Q: The target is a single-stranded DNA-binding protein from Pseudomonadota.

Target sequence: MALTSLIQVLKVNEKRSGSKDGRAWEMQDAECVLLNDDGEMEQVGVLQLPKALMGDAAPVPGIYMGAFALQAGMRDRRINAILTALTPYTRGKAGPAAGASAAPKV

Starting binder: NRERERRRRRERYYRAQIRFYSEEYRFTERMLERYRRRGGDGRRQEEVARRALEIYREILRELRERLRANRQ

Backbone model:
Amino acid sequence: MALTSLIQVLKVNEKRSGSKDGRAWEMQDAECVLLNDDGEMEQVGVLQLPKALMGDAAPVPGIYMGAFALQAGMRDRRINAILTALTPYTRGKAGPAAGASAAPKV
Amino acid sequence: NRERERRRRRERYYRAQIRFYSEEYRFTERMLERYRRRGGDGRRQEEVARRALEIYREILRELRERLRANRQ
């Protein structure tokens, strides 16, 4: 069974970058609400976006089914859930058309 | 001219975003009230809803500032 959860994306934060030990890194996260199976708010958190979902590929605000993989941390060996995909989930009401709005980006 | 057109696009975008987040804010306020009526059974959800409202307020503040700046 896949690890999945309903996630409401509230805001995607600005992507950050830097260097550590001579290696470049980048991070982008999103302010989210974890929803339970009944669609109720269960937890607010910050969700780290995988590289494939950063920058121009970042999700617009909305509700998604999040898919996760378990991964052990390279240095601390702690097992974490890492986001692998976001699939749009419709709650039956239209917001500003996700992805269809006339975004005035440069 | 092209600058005027870009300003109109930005204005429409900011207004649409403000409308969207205002609707989400009001929806979340209604959920907060529902959770409050549950008492102890809804305490976690109440805390989460309050935090979401704070995030929405910050988003709306920034959008309104950008809209004002764009109108200058």

A: All structures and binding effects here are model predictions, and experiments might show otherwise.

Q: Binder Ile55, in helix 2, packs against target Leu10 and Glu31. Would Ile55→Arg likely compromise the binder's hold?

A: Yes, the predicted hold weakens, and no reliable pose emerges. Arginine could pair with a glutamate, but probably covers target Leu10 less well than a compact hydrophobic group.

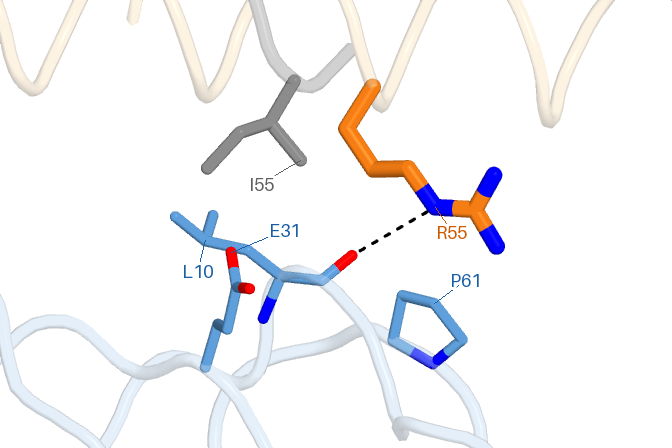
Ile55→Arg near target Leu10 and Glu31, with the old side chain gray, the new one orange and target residues blue. Each close-up shows one of several predicted models, with close polar atoms joined by dashes; only those that persist from model to model count as bonds in the text.

Q: In helix 1, Arg10 has no steady contact and Glu24 grazes target Gln8. Good or bad for binding: Arg10→Lys with Glu24→Asp?

A: Bad, by prediction, and the pose becomes uncertain. Both edits preserve charge, and such sparse contacts don't explain the loss.

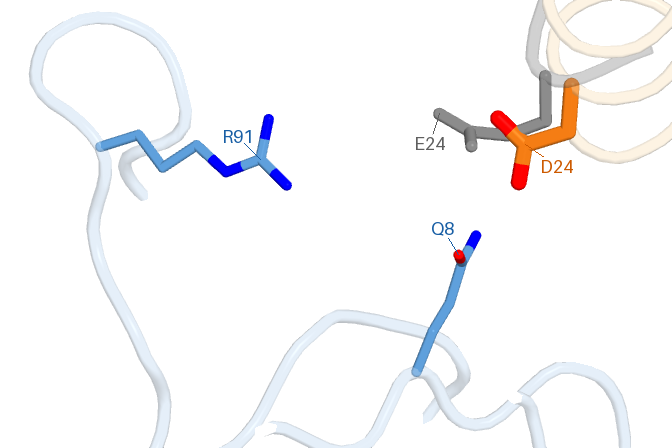
Glu24→Asp near target Gln8 and Arg91.

Q: Arg9 has no lasting contact, while Gln45 brushes target Glu40 and Met41. Are Arg9→Asn and Gln45→Val tolerated together?

A: No, predicted affinity falls, with no dependable pose. Both new residues favor helices less, which may contribute.

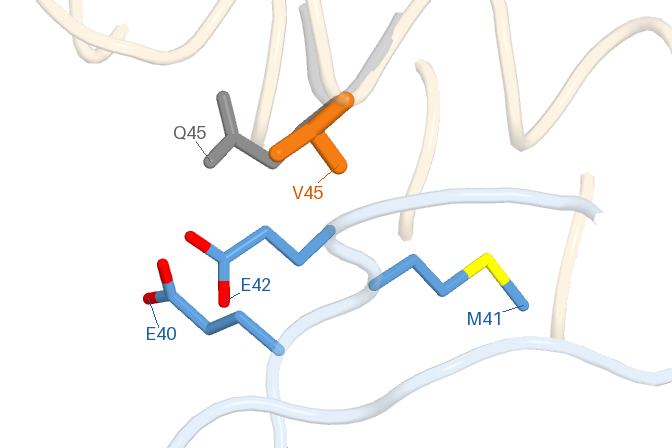
Gln45→Val overlaid on the parent's pose, near target Glu40, Met41 and Glu42.

Q: Phe20 rests on target loop residues Pro61 and Pro96. Is my colleague right that the Phe20→Tyr mutant binds more poorly than the parent?

A: No, it is predicted to bind more strongly and becomes the parent. Tyr20 keeps the Pro61 contact, and binder Gln45 gains a hydrogen bond to target Glu42. The hydroxyl may suit a partly exposed site, though it has no evident partner.

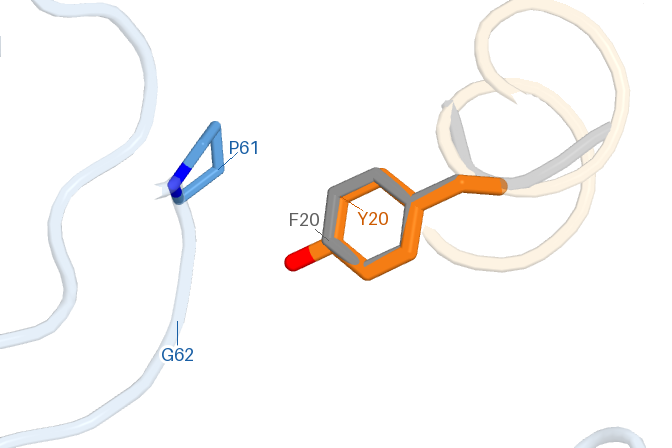
Phe20→Tyr near target Pro61 and Gly62, with the old binder overlaid on the new pose.

Q: Val48 sits against target Val33, Met41 and Gln43, and Ile59 against target Lys11. Would Val48→Met with Ile59→Val loosen the hold?

A: Yes, severely in the prediction, leaving no trustworthy pose. Methionine may crowd a tight spot, or the shorter valine may lose packing.

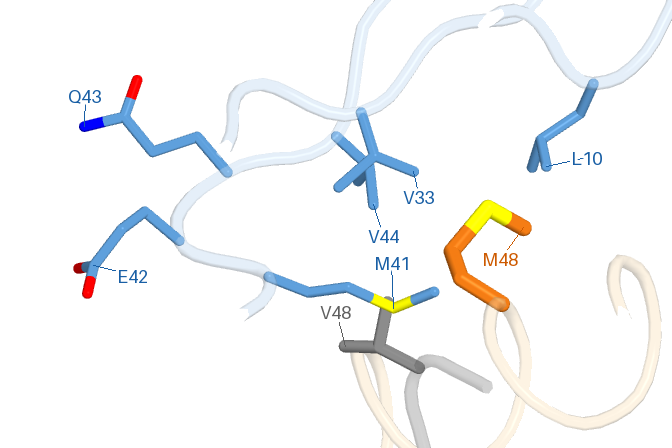
Val48→Met near target Val33, Met41 and Gln43.

Q: In this parent, Glu24 hydrogen-bonds to target Gln8 and forms a salt bridge with target Arg91. Is Glu24→Met good or bad?

A: Very bad for predicted binding, and the binder cannot be placed reliably. Methionine has similar reach but no charge, so losing those polar links is the likely cause.

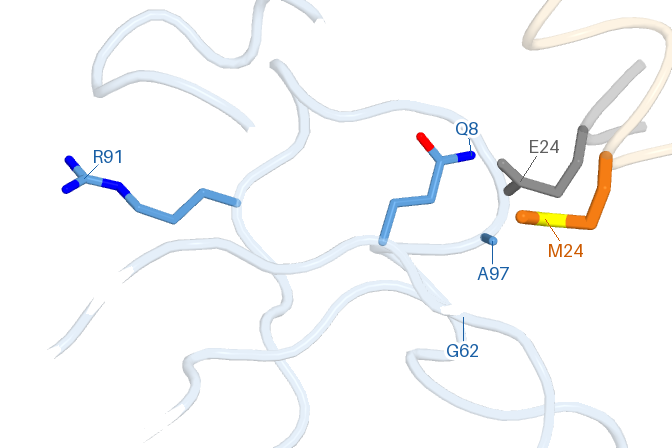
Glu24→Met near target Gln8 and Arg91.

Q: Besides Glu24's links, Arg38 pairs with target Glu40, Ala52 skims target Leu10, Val33 and Met41, and Ile55 contacts that leucine. Does affinity survive Glu24→Arg, Arg38→Phe, Ala52→Gly and Ile55→Leu?

A: No, computed affinity drops sharply and the pose is unresolved. Both salt bridges lose their charge pairing, and glycine may destabilize helix 2, but no edit can be singled out.

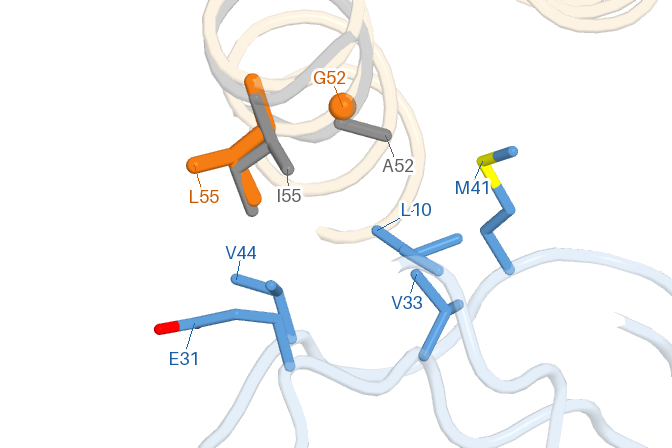
Ile55→Leu and Ala52→Gly overlaid on the parent's pose, near target Leu10, Val33 and Met41.

Q: Ala49 grazes target Met41. Ile55 and Tyr56 pack on target Leu10, and Tyr56, like Glu24, bonds to target Gln8. My colleague expects weaker binding from Glu24→Ile, Ala49→Gln, Ile55→Tyr and Tyr56→Ile. Do you?

A: Yes, predicted binding is far weaker, with no credible pose. Removing the polar groups at 24 and 56 while reshaping the hydrophobic packing probably disturbs too much.

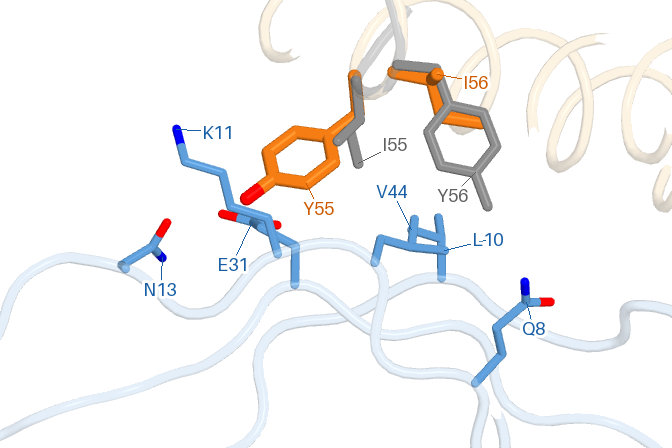
Ile55→Tyr and Tyr56→Ile overlaid on the parent's pose, near target Gln8 and Leu10.

Q: Tyr35 lies against target Glu40 and hydrogen-bonds to the target's Met41 backbone, while Arg51 packs on target Val44. Would Tyr35→Val with Arg51→Val compromise the hold?

A: Yes, the modelled hold weakens. Val51 keeps its contact, but Val35 has no steady partner, probably for lack of reach and a hydroxyl. The pose shifts, bringing binder Met31 and Ala52 onto target Met41 and pairing binder Arg34 with target Glu40.

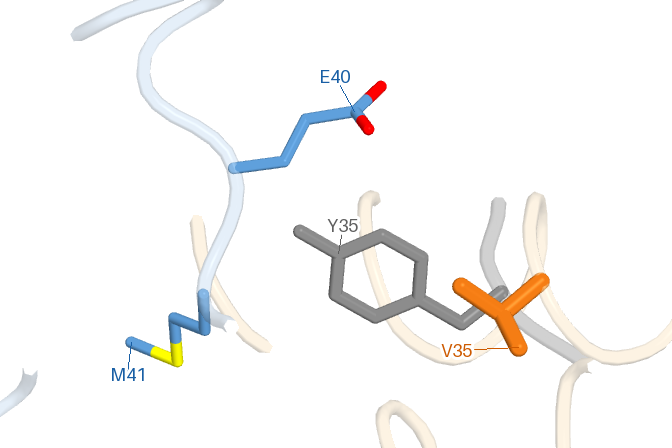
Tyr35→Val near target Glu40 and Met41.

Q: Phe27 leans on target Arg91, and Ile55 on target Leu10. Good or bad: Phe27→Leu with Ile55→Leu?

A: Bad, as modelled. Leu27 finds no steady partner, while Leu55 touches target Leu10 and Glu31. The binder shifts, setting Met31 on target Met41 but losing contacts with target Pro61, Val33 and Gln8, which may explain the decline.

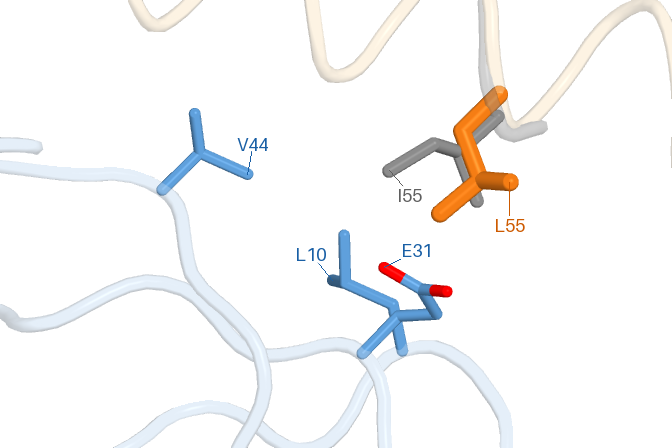
Ile55→Leu near target Leu10, Glu31 and Val44.

Q: Is Phe27→Gln alone tolerated, given the ring's contact with target Arg91?

A: Yes, predicted affinity is about the same, and the parent stays. Gln27 just reaches target Lys93, and a shift again puts binder Met31 on target Met41. The ring seems dispensable, hinting that Leu55 contributes to the previous mutant's loss.

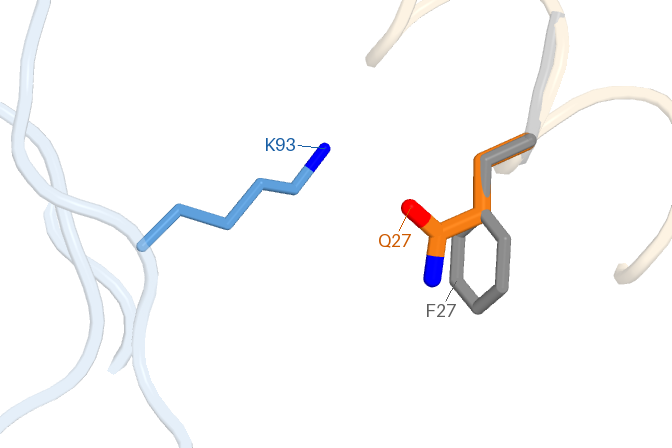
Phe27→Gln near target Lys93, with the old binder overlaid on the new pose.

Q: Ala49 only brushes target Met41. Is it true, as my colleague thinks, that Ala49→Ile binds more poorly?

A: Yes, much more poorly by prediction, with no settled pose. A light contact need not mean spare room: isoleucine may crowd the target or the binder's own helices.

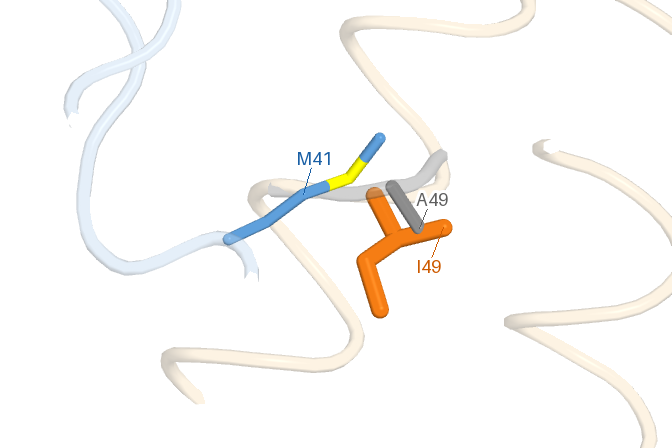
Ala49→Ile overlaid on the parent's pose, near target Met41.

Q: Tyr35 holds target Glu40 and Met41, and Ala52 lightly touches target Leu10, Val33 and Met41. Would Tyr35→Ile with Ala52→Leu weaken the grip?

A: Yes, the predicted loss is large and the placement unclear. Isoleucine cannot make tyrosine's hydrogen bond, and leucine may be too long for position 52.

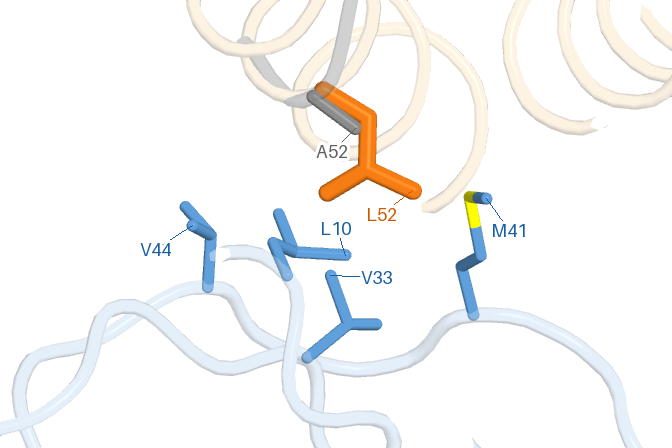
Ala52→Leu overlaid on the parent's pose, near target Leu10, Val33 and Met41.

Q: Glu23 has no steady partner, and Val48 packs on target Val33, Met41 and Gln43. Good or bad: Glu23→Val with Val48→Ala?

A: Very good for predicted binding, so this mutant becomes the parent. Val23 grazes target Ala100, Ala48 still touches target Met41 and Gln43, and binder Arg44 gains packing on target Glu42. A smaller residue at 48 may let helix 2 seat better, though either edit could be responsible.

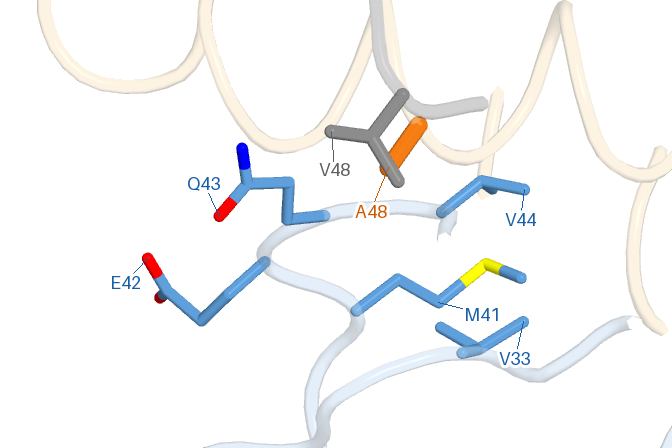
Val48→Ala near target Val33, Met41 and Gln43.

Q: Ala16 now packs on target Pro104, and Tyr20 on target Pro61, Ala102 and Ala103. Val23 and Ala49 skim target Ala100 and Met41, respectively. Are Ala16→Phe, Tyr20→Ile, Val23→Phe and Ala49→Ile tolerated?

A: No, predicted affinity falls steeply and no firm pose remains. Ile49 is already damaging alone in the earlier parent, so the other edits' effects are unclear.

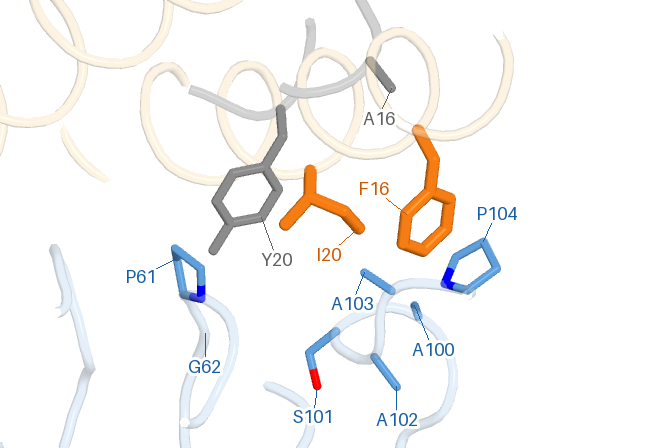
Tyr20→Ile and Ala16→Phe near target Pro61, Ala102, Ala103 and Pro104.

Q: Met31 and Glu58 lack steady contacts, Arg51 packs on target Val44, and Ala52 grazes target Leu10, Val33, Met41 and Val44. Is my colleague right to expect poorer binding from Met31→Arg, Arg51→Leu, Ala52→Val and Glu58→Arg?

A: No, predicted binding strengthens, making this the parent. Arg31 forms a salt bridge with target Glu40, bonds to the target's Gly39 backbone and packs on its Met41. Arg58 pairs with target Glu31, Leu51 stays on target Val44, and Val52 packs on target Leu10 and Met41. Binder Tyr35 gains a bond to target Glu40, while contacts from binder Thr28, Ala48 and Tyr56 are lost. Charge matching and snugger packing plausibly both help.

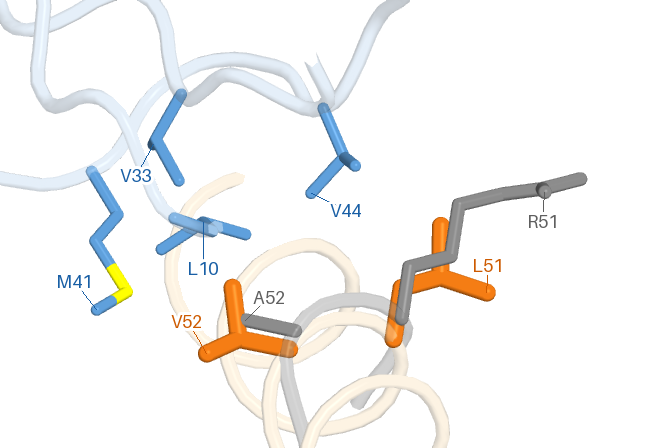
Ala52→Val and Arg51→Leu near target Leu10, Met41 and Val44.

Q: Glu24 now only brushes target Gln8 and residues 99–101, and Phe27 target Gly99. Tyr35 bonds to target Glu40 and Met41, and Arg44 pairs with target Glu42. Would Glu24→Trp, Phe27→His, Tyr35→Arg and Arg44→Asn compromise the hold?

A: Yes, the computed hold weakens. Trp24 and His27 pack on target Gly95 and Pro96, and Arg35 pairs with target Glu40. But Asn44 hardly reaches target Glu42, and binder Arg31 and Arg38 lose interactions with the target's Gly39–Met41 loop. Those losses probably outweigh the added packing.

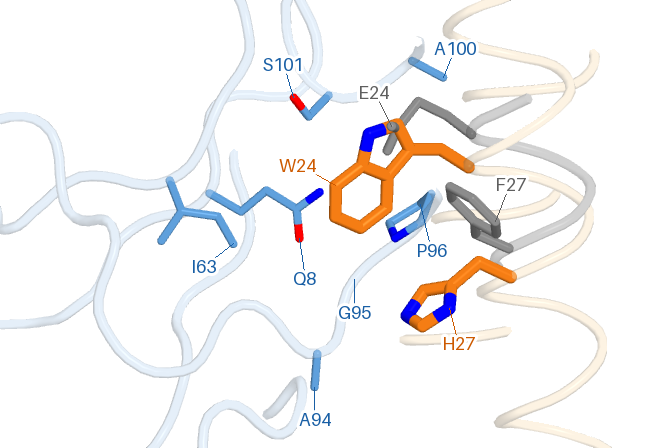
Glu24→Trp and Phe27→His near target Gln8, Ile63, Gly95 and Pro96.

Q: Ala16 packs on target Pro104, Phe27 skims target Gly99, Tyr35 grips target Glu40 and Met41, and Ile59 touches target Lys11. Good or bad: Ala16→Gly, Phe27→Ser, Tyr35→Leu and Ile59→Leu?

A: Bad, by prediction. Of the new residues, only Leu59 keeps a steady contact. The pose shifts, bringing binder Tyr13 onto target residues 102–104 but breaking the salt bridges of binder Arg38 and Arg58. Losing Tyr35 may again contribute.

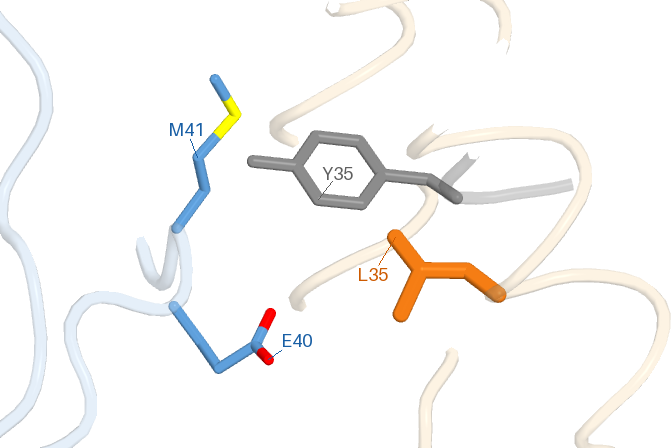
Tyr35→Leu near target Glu40 and Met41.

Q: Which design is best overall?

A: The one carrying Phe20→Tyr, Glu23→Val, Met31→Arg, Val48→Ala, Arg51→Leu, Ala52→Val and Glu58→Arg. It is predicted to bind far better than the start, with a confidently modelled interface.

Final binder: NRERERRRRRERYYRAQIRYYSVEYRFTERRLERYRRRGGDGRRQEEAARLVLEIYRRILRELRERLRANRQ

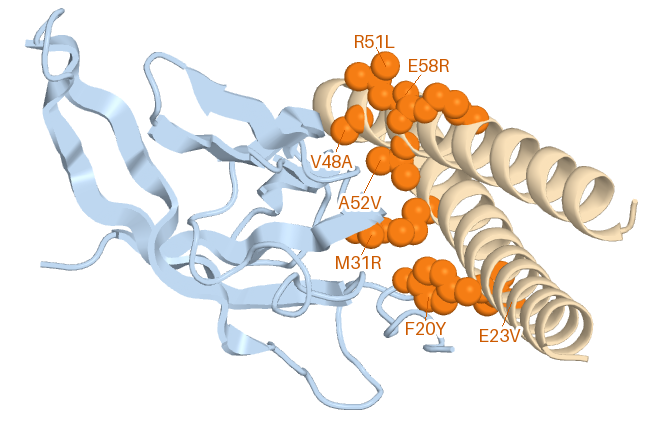
The final complex, with the target pale blue, the binder pale orange and side chains that differ from the start as orange spheres.

Q: What does this target want from a binder?

A: The predictions favor closely fitted hydrophobic side chains on helix 2: Ala48, Leu51, Val52, Ile55 and Tyr56 against target Leu10, Met41 and Val44, with Ile59 on target Lys11. Around these, they favor arginines at binder positions 31, 38, 44 and 58, facing target Glu40, Glu42 and Glu31.

On helix 1, they favor Tyr35 and Tyr21, which bond to the target backbone at Met41 and Leu10, and Tyr20 against target Pro61 and residues 101–103. Binder position 27 appears more forgiving.

They disfavor bulk at binder position 49, arginine at 55, and replacing Glu24, although its contacts vary between parents. Large residues at 48 or 52 and replacements for Tyr35 also look best avoided, but that evidence comes only from combined edits.